A tryptophan on a β-strand marks this site on the medium/long-chain acyl-CoA thioesterase YigI. Nonpolar side chains lie nearby, with the target's N-terminal helix to one side and an aspartate-bearing loop to the other. The binder is an 83-residue minibinder. Every structure and every change in binding described here comes from computation, not from experiment.

Target sequence: MDQKTLEHLPPIHHHLGGHNIYWNDKNTELTIHYTALESFTNPRGTVEGGMICAMLDDVMGLFAFLANDSKPATTINLTMDFLRPCAVGEVLTKCRFIKQGKTVLNLESEAWQNNKMIARSTANFLVLD

Starting binder: MSVEEMPPKLRKLFDLIVAARESKMRADGKSERQIQYAKNMLTVAASLGRLLDSGPRILAEGLIGMSKEEAKAYIDEVKRDQQ

The binder's second helix runs along the target's Thr5, His8, Leu9, Phe65 and Leu66, while its third meets the target's Trp23 and Asp69. Each candidate carries substitutions in the binder and is compared with the reference, the best design so far.

## Positions 37 and 47

Tyr37 to Val with Ser47 to Leu is predicted to be deleterious. In the reference, these second-helix residues graze the target's Pro10 and rest against its Thr5, respectively. The candidate cannot be placed reliably, so its contacts are unknown. Valine may be too short to reach the proline, or leucine may suit the polar threonine poorly.

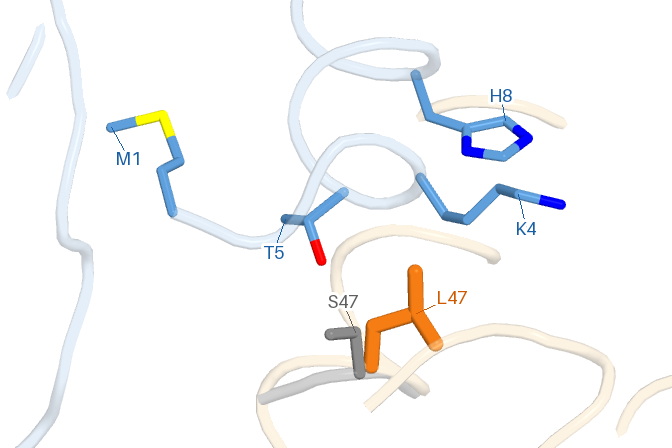
Ser47 to Leu beside the target's Met1, Lys4, Thr5 and His8, with the old side chain gray, the new one orange and target residues blue. Dashes in these pictures mark polar contacts in a single prediction; some don't hold up in repeat predictions, and the text doesn't count them.

## Positions 40 and 45

With Asn40 to Lys and Ala45 to Met, predicted affinity is far lower, and no dependable binding mode emerges. Asn40 lies against the target's His8, and Ala45 just reaches its Leu66. Both replacements are longer, so crowding along the second helix is a plausible cause.

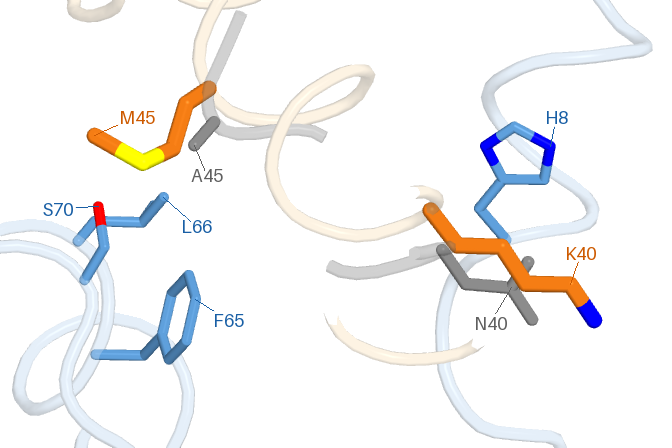
Asn40 to Lys and Ala45 to Met near the target's His8, Phe65, Leu66 and Ser70.

## Positions 48 and 53

Leu48 to Phe with Asp53 to Ala is predicted to be neutral. Leu48 sits among the target's Met1, Ile21 and Leu66, and its backbone hydrogen-bonds to the target's Trp23. Phenylalanine adds packing against that tryptophan but loses the hydrogen bond, perhaps an even trade. Position 53 stays at the fringe of the target's Asp69.

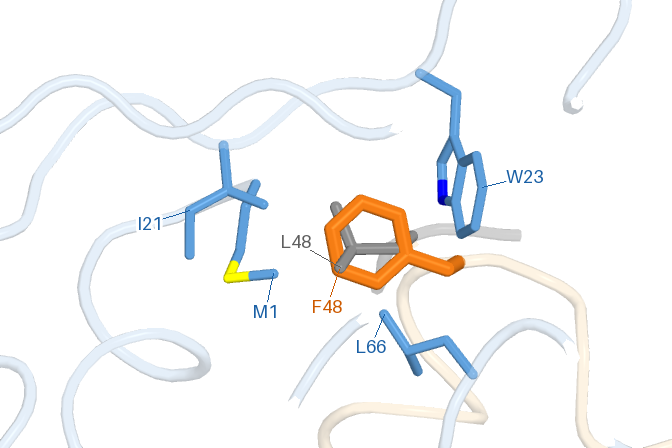
Leu48 to Phe among the target's Met1, Ile21, Trp23 and Leu66.

## Positions 48 and 54

The candidate with Leu48 to Met and Ser54 to Ala comes out ahead in the prediction. Methionine keeps leucine's contacts, backbone hydrogen bond included, and also reaches the target's Tyr22 and Trp23. Its flexible, unbranched chain probably follows this nonpolar surface more closely. Ala54 gives up a hydrogen bond to the target's Ser70 but still touches Asp69. Both substitutions enter the reference.

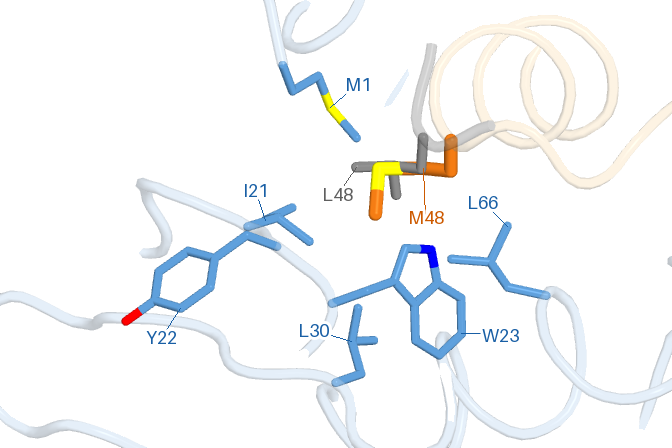
Leu48 to Met among the target's Met1, Ile21, Tyr22, Trp23, Leu30 and Leu66.

## Positions 42 and 48

Leu42 to Gly with Met48 to Leu underperforms badly in silico, leaving the binder's placement uncertain. Leu42 only skims the target's Phe65 and Ser70, but glycine tends to destabilize helices. A loosened second helix could compound the loss of methionine's reach.

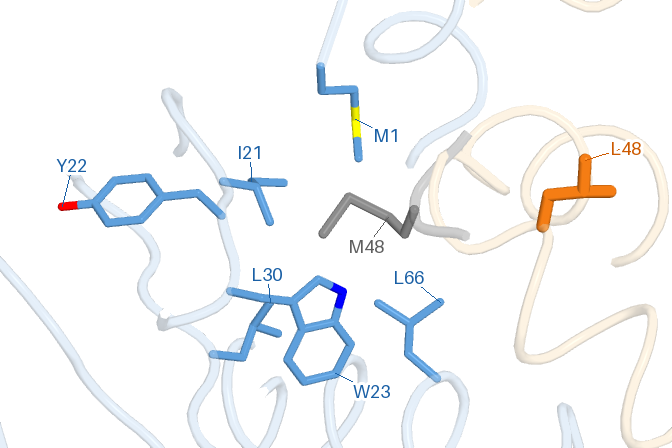
Met48 to Leu, laid onto the earlier design's pose, near the target's Ile21, Tyr22, Trp23 and Leu66.

## Positions 50 and 54

Arg50 to Glu with Ala54 to Lys is predicted to be strongly deleterious. In the reference's third helix, Arg50 lies across the target's Trp23 and Leu66 and hydrogen-bonds to the backbone of its Asn27, while Ala54 touches its Asp69. The candidate has no trustworthy model. Glutamate cannot donate that bond, and lysine may be too large despite the acid nearby.

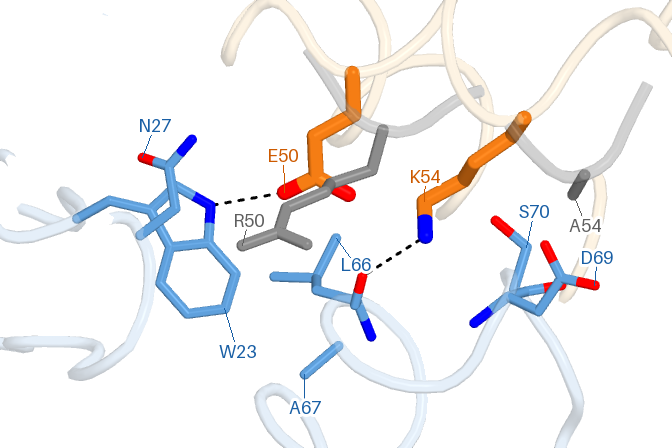
Arg50 to Glu and Ala54 to Lys near the target's Trp23, Asn27, Leu66 and Asp69.

## Positions 37 and 47 again

Predicted affinity is higher with Tyr37 to Trp and Ser47 to Asp. Where tyrosine meets only the target's Pro10, the broader indole covers Leu9, Pro10 and Pro11; proline rings stack well on aromatics. Asp47 keeps serine's contact with the target's Thr5, adds one with Met1, and hydrogen-bonds to Thr5 and the backbone of Asp2. A carboxylate is well suited to capping the start of a helix in this way. Either substitution could explain the gain, and both are carried forward.

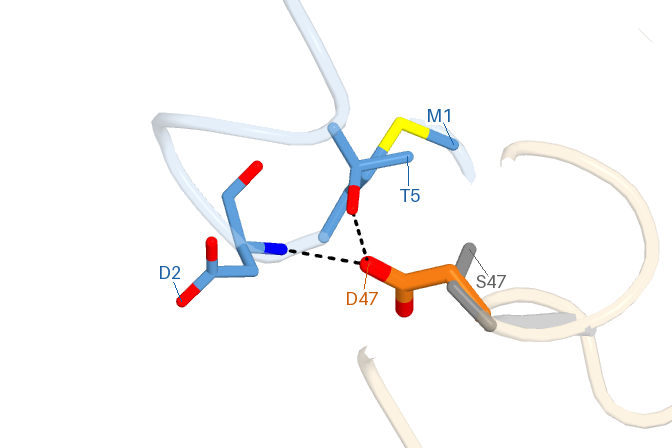
Ser47 to Asp beside the target's Met1, Asp2 and Thr5.

## Positions 23 and 48

Ser23 to Ala with Met48 to Leu comes out behind in the prediction. The binder's position 23, in its first helix, makes no lasting target contact in either form. Leucine keeps the backbone hydrogen bond but loses the packing against the target's Tyr22 and Trp23, which makes it the likelier cause.

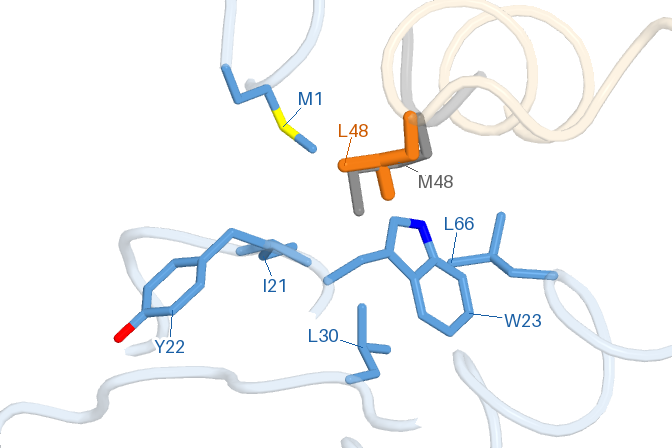
Met48 to Leu among the target's Met1, Ile21, Tyr22, Trp23 and Leu66.

## Positions 43 and 47

Thr43 to Val with Asp47 to Ser lowers predicted affinity. Valine, similar in shape to threonine, still leans on the target's His8. Serine touches the target's Thr5 but loses aspartate's hydrogen bonds and its contact with Met1. The contacts point to position 47, though valine's missing hydroxyl could also matter.

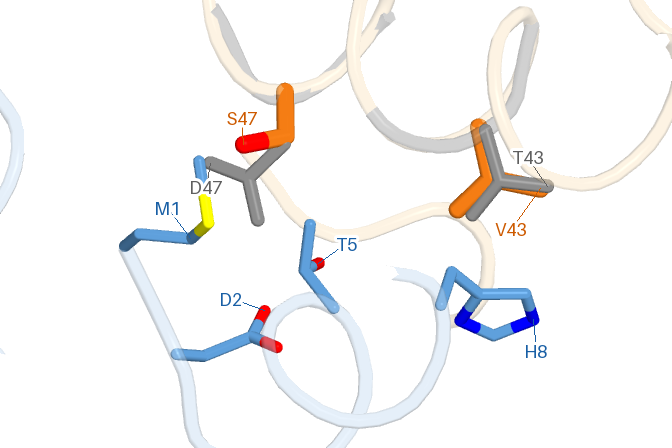
Thr43 to Val and Asp47 to Ser beside the target's Met1, Asp2, Thr5 and His8.

## Positions 5 and 54

The pairing of Glu5 to Lys and Ala54 to Asn underperforms in silico. Lys5, in the binder's opening loop, removes a like-charge approach to the target's Asp2, and Asn54 adds a hydrogen bond to the backbone of its Asp69. Both look helpful, so these contacts do not explain the result. Elsewhere, the binder's Arg50 slips off the target's Leu66.

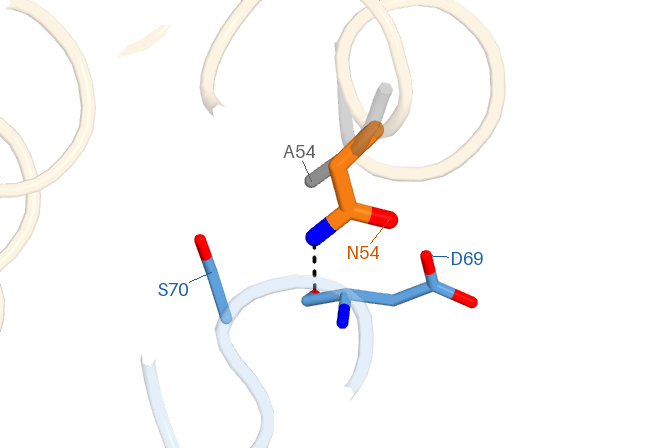
Ala54 to Asn next to the target's Asp69 and Ser70.

## Positions 45 and 47

With Ala45 to Arg and Asp47 to Pro, the candidate falls far behind in the prediction and has no well-defined placement. Ala45 lightly touches the target's Phe65, Leu66 and Ser70, a largely nonpolar spot that probably suits arginine poorly. Proline cannot reproduce aspartate's side-chain hydrogen bonds and may distort the second helix.

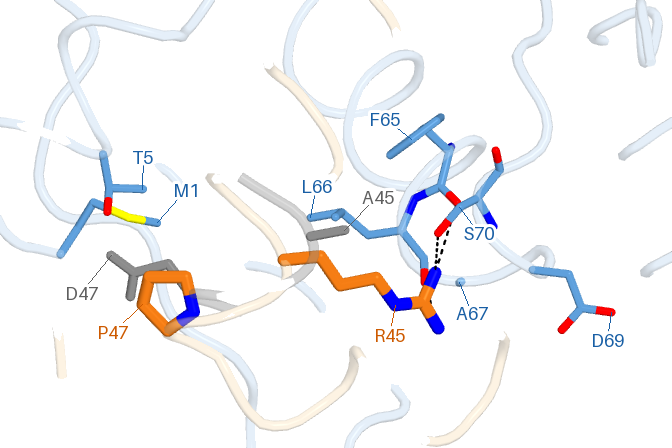
Ala45 to Arg and Asp47 to Pro near the target's Met1, Thr5, Phe65, Leu66 and Ser70.

## Positions 2 and 48

Ser2 to Asp with Met48 to Leu gives much lower predicted affinity. The binder's Ser2 touches the target's Asp2, whereas the new aspartate has no stable partner, possibly through charge repulsion. Leu48 picks up the target's Leu6 but loses Met1, Tyr22 and Trp23, along with the backbone hydrogen bond. The binder's Asp47 also parts from the target's Met1.

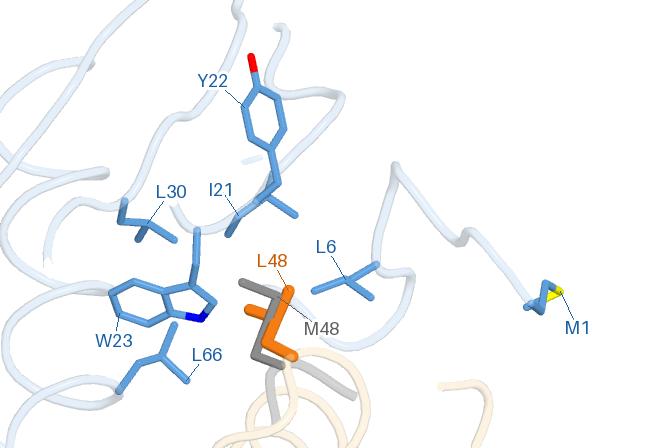
Met48 to Leu near the target's Met1, Leu6, Ile21, Tyr22, Trp23 and Leu66.

## Positions 47 and 48

Asp47 to Ser with Met48 to Leu is predicted to be highly deleterious. Serine still hydrogen-bonds to the target's Thr5, but not to the backbone of its Asp2. Leucine no longer packs against the target's Tyr22 or Trp23, and neither residue reaches its Met1. The drop exceeds that in the eighth and ninth candidates, which each carry one of these reversions, suggesting that both positions contribute.

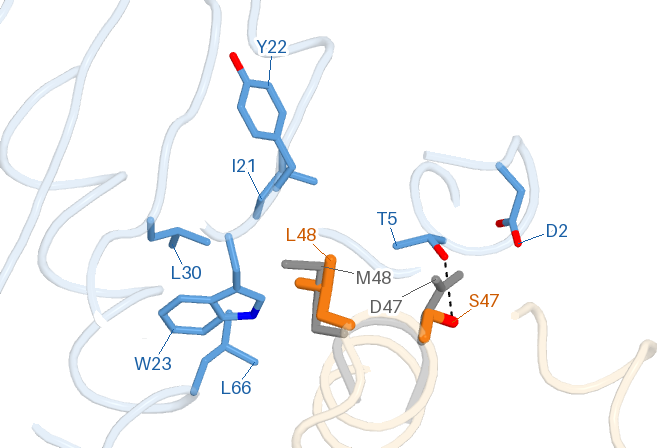
Asp47 to Ser and Met48 to Leu near the target's Asp2, Thr5, Ile21, Tyr22 and Trp23.

## Positions 44 and 47

Val44 to Tyr with Asp47 to Lys ends up far behind in silico, without a credible bound structure. Val44 nestles against the target's His8 and Leu9, where a tyrosine ring may not fit. Lysine reverses the charge at position 47 and cannot accept hydrogen bonds as aspartate does.

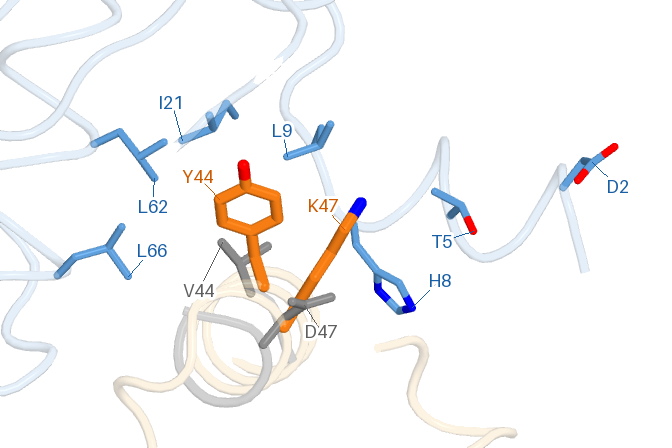
Val44 to Tyr and Asp47 to Lys near the target's Asp2, Thr5, His8 and Leu9.

## Positions 41 and 44

Predicted affinity drops sharply with Met41 to Ala and Val44 to Ala, and the binding mode becomes unclear. Met41 covers the target's Phe65, and Val44 its His8 and Leu9. Trimming both probably strips too much nonpolar surface from the middle of the interface.

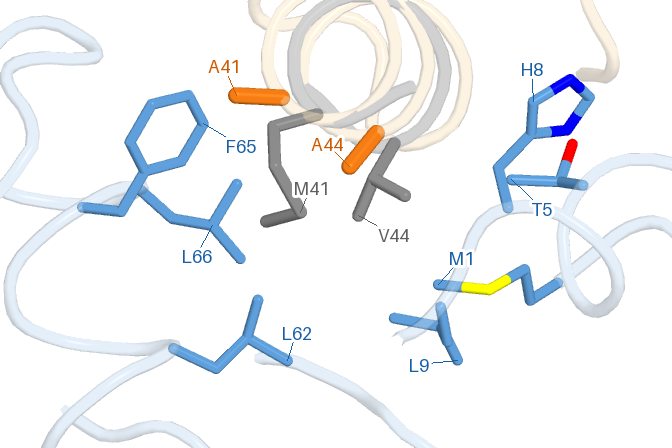
Met41 to Ala and Val44 to Ala, laid onto the earlier design's pose, near the target's His8, Leu9, Leu62 and Phe65.

## Positions 12 and 53

Lys12 to Arg with Asp53 to Glu is predicted to be beneficial. Position 12, in the first helix, has no persistent target contact before or after. Glu53 brushes the target's Leu66 as well as Asp69, too small a change to explain the gain. Glutamate favors helices more than aspartate does, so the effect may lie within the binder. Both substitutions join the reference.

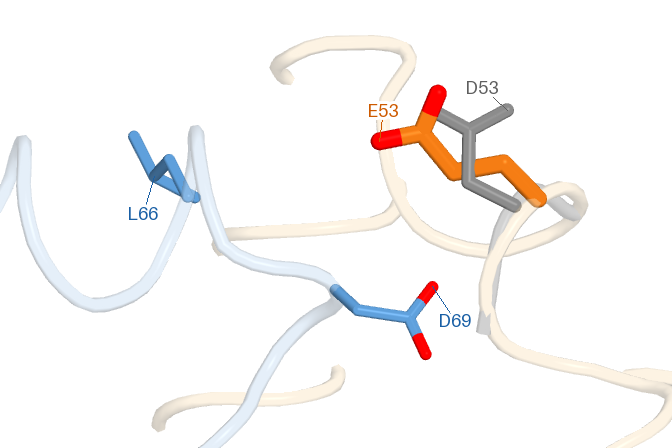
Asp53 to Glu near the target's Leu66 and Asp69.

## Positions 40 and 50

Asn40 to Glu with Arg50 to Leu underperforms by a wide margin in silico, and its placement is unreliable. In the reference, Asn40 hydrogen-bonds to the target's His8, and Arg50 spans its Trp23 and Leu66. Glutamate's extra length and charge may upset the first contact, while leucine lacks the cationic group that can interact with an indole ring.

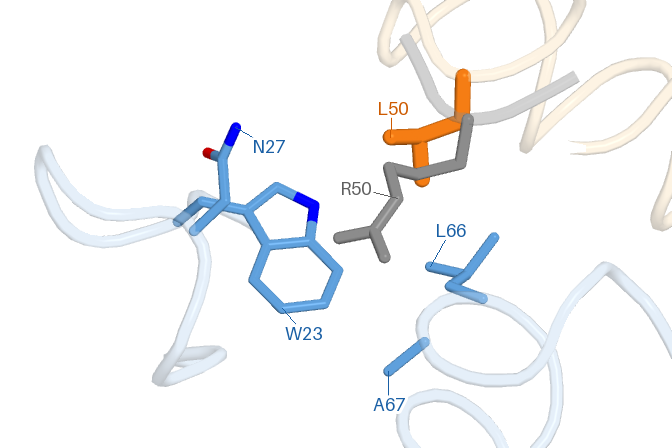
Arg50 to Leu near the target's Trp23, Asn27, Leu66 and Ala67.

## Positions 2 and 50

For Ser2 to Asn with Arg50 to Leu, predicted affinity is far lower. The binder's new asparagine gains a hydrogen bond to the target's Asp2, and Leu50 retains the contacts with Trp23 and Leu66, so the local changes explain little. Elsewhere, the binder's Asp47 loses the target's Met1 and the backbone of Asp2, and its Met48 loses Tyr22. Arginine may help hold the binder in the position these contacts need.

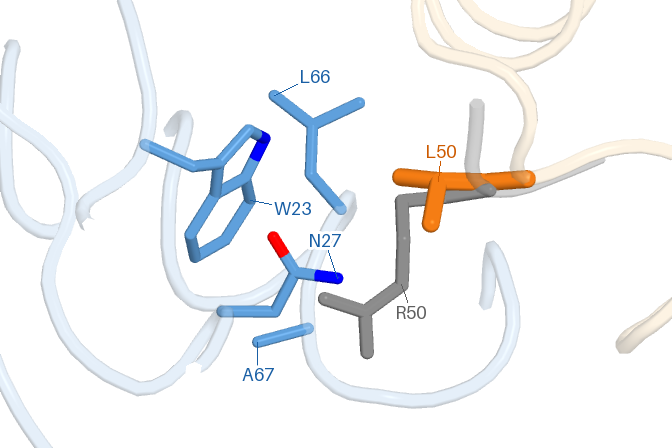
Arg50 to Leu beside the target's Trp23, Asn27, Leu66 and Ala67.

## What the predictions favor

The best design is the sixteenth candidate, which combines Lys12 to Arg, Tyr37 to Trp, Ser47 to Asp, Leu48 to Met, Asp53 to Glu and Ser54 to Ala. Its predicted affinity is far higher than the starting binder's, and its interface is modelled with confidence.

Final binder: MSVEEMPPKLRRLFDLIVAARESKMRADGKSERQIQWAKNMLTVAADMGRLLEAGPRILAEGLIGMSKEEAKAYIDEVKRDQQ

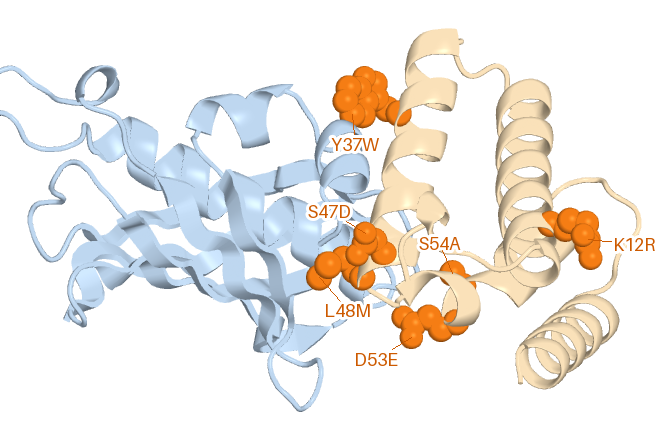
The final complex, with the target pale blue, the binder pale orange and side chains that differ from the start as orange spheres.

Because substitutions come in pairs, each preference is an inference. The predictions favor a second helix that offers methionine at 48 to the target's nonpolar patch around Trp23, aspartate at 47 to its N-terminal helix, and a broad aromatic at 37 to its prolines. Between them, the binder's Met41 and Val44 supply nonpolar bulk, Asn40 hydrogen-bonds to the target's His8, and Ala45 stays small. The third helix does best with Arg50 against the target's Trp23, and Glu53 and a compact Ala54 near its Asp69. Untested salt bridges also persist, from the binder's Arg21 to the target's Asp129 and from its Arg57 to the target's Asp69.

The predictions argue against glycine or proline within the binder's second helix, long side chains at 40 and 45, shrinking 41 and 44 together, and replacing Asp47, Met48 or Arg50.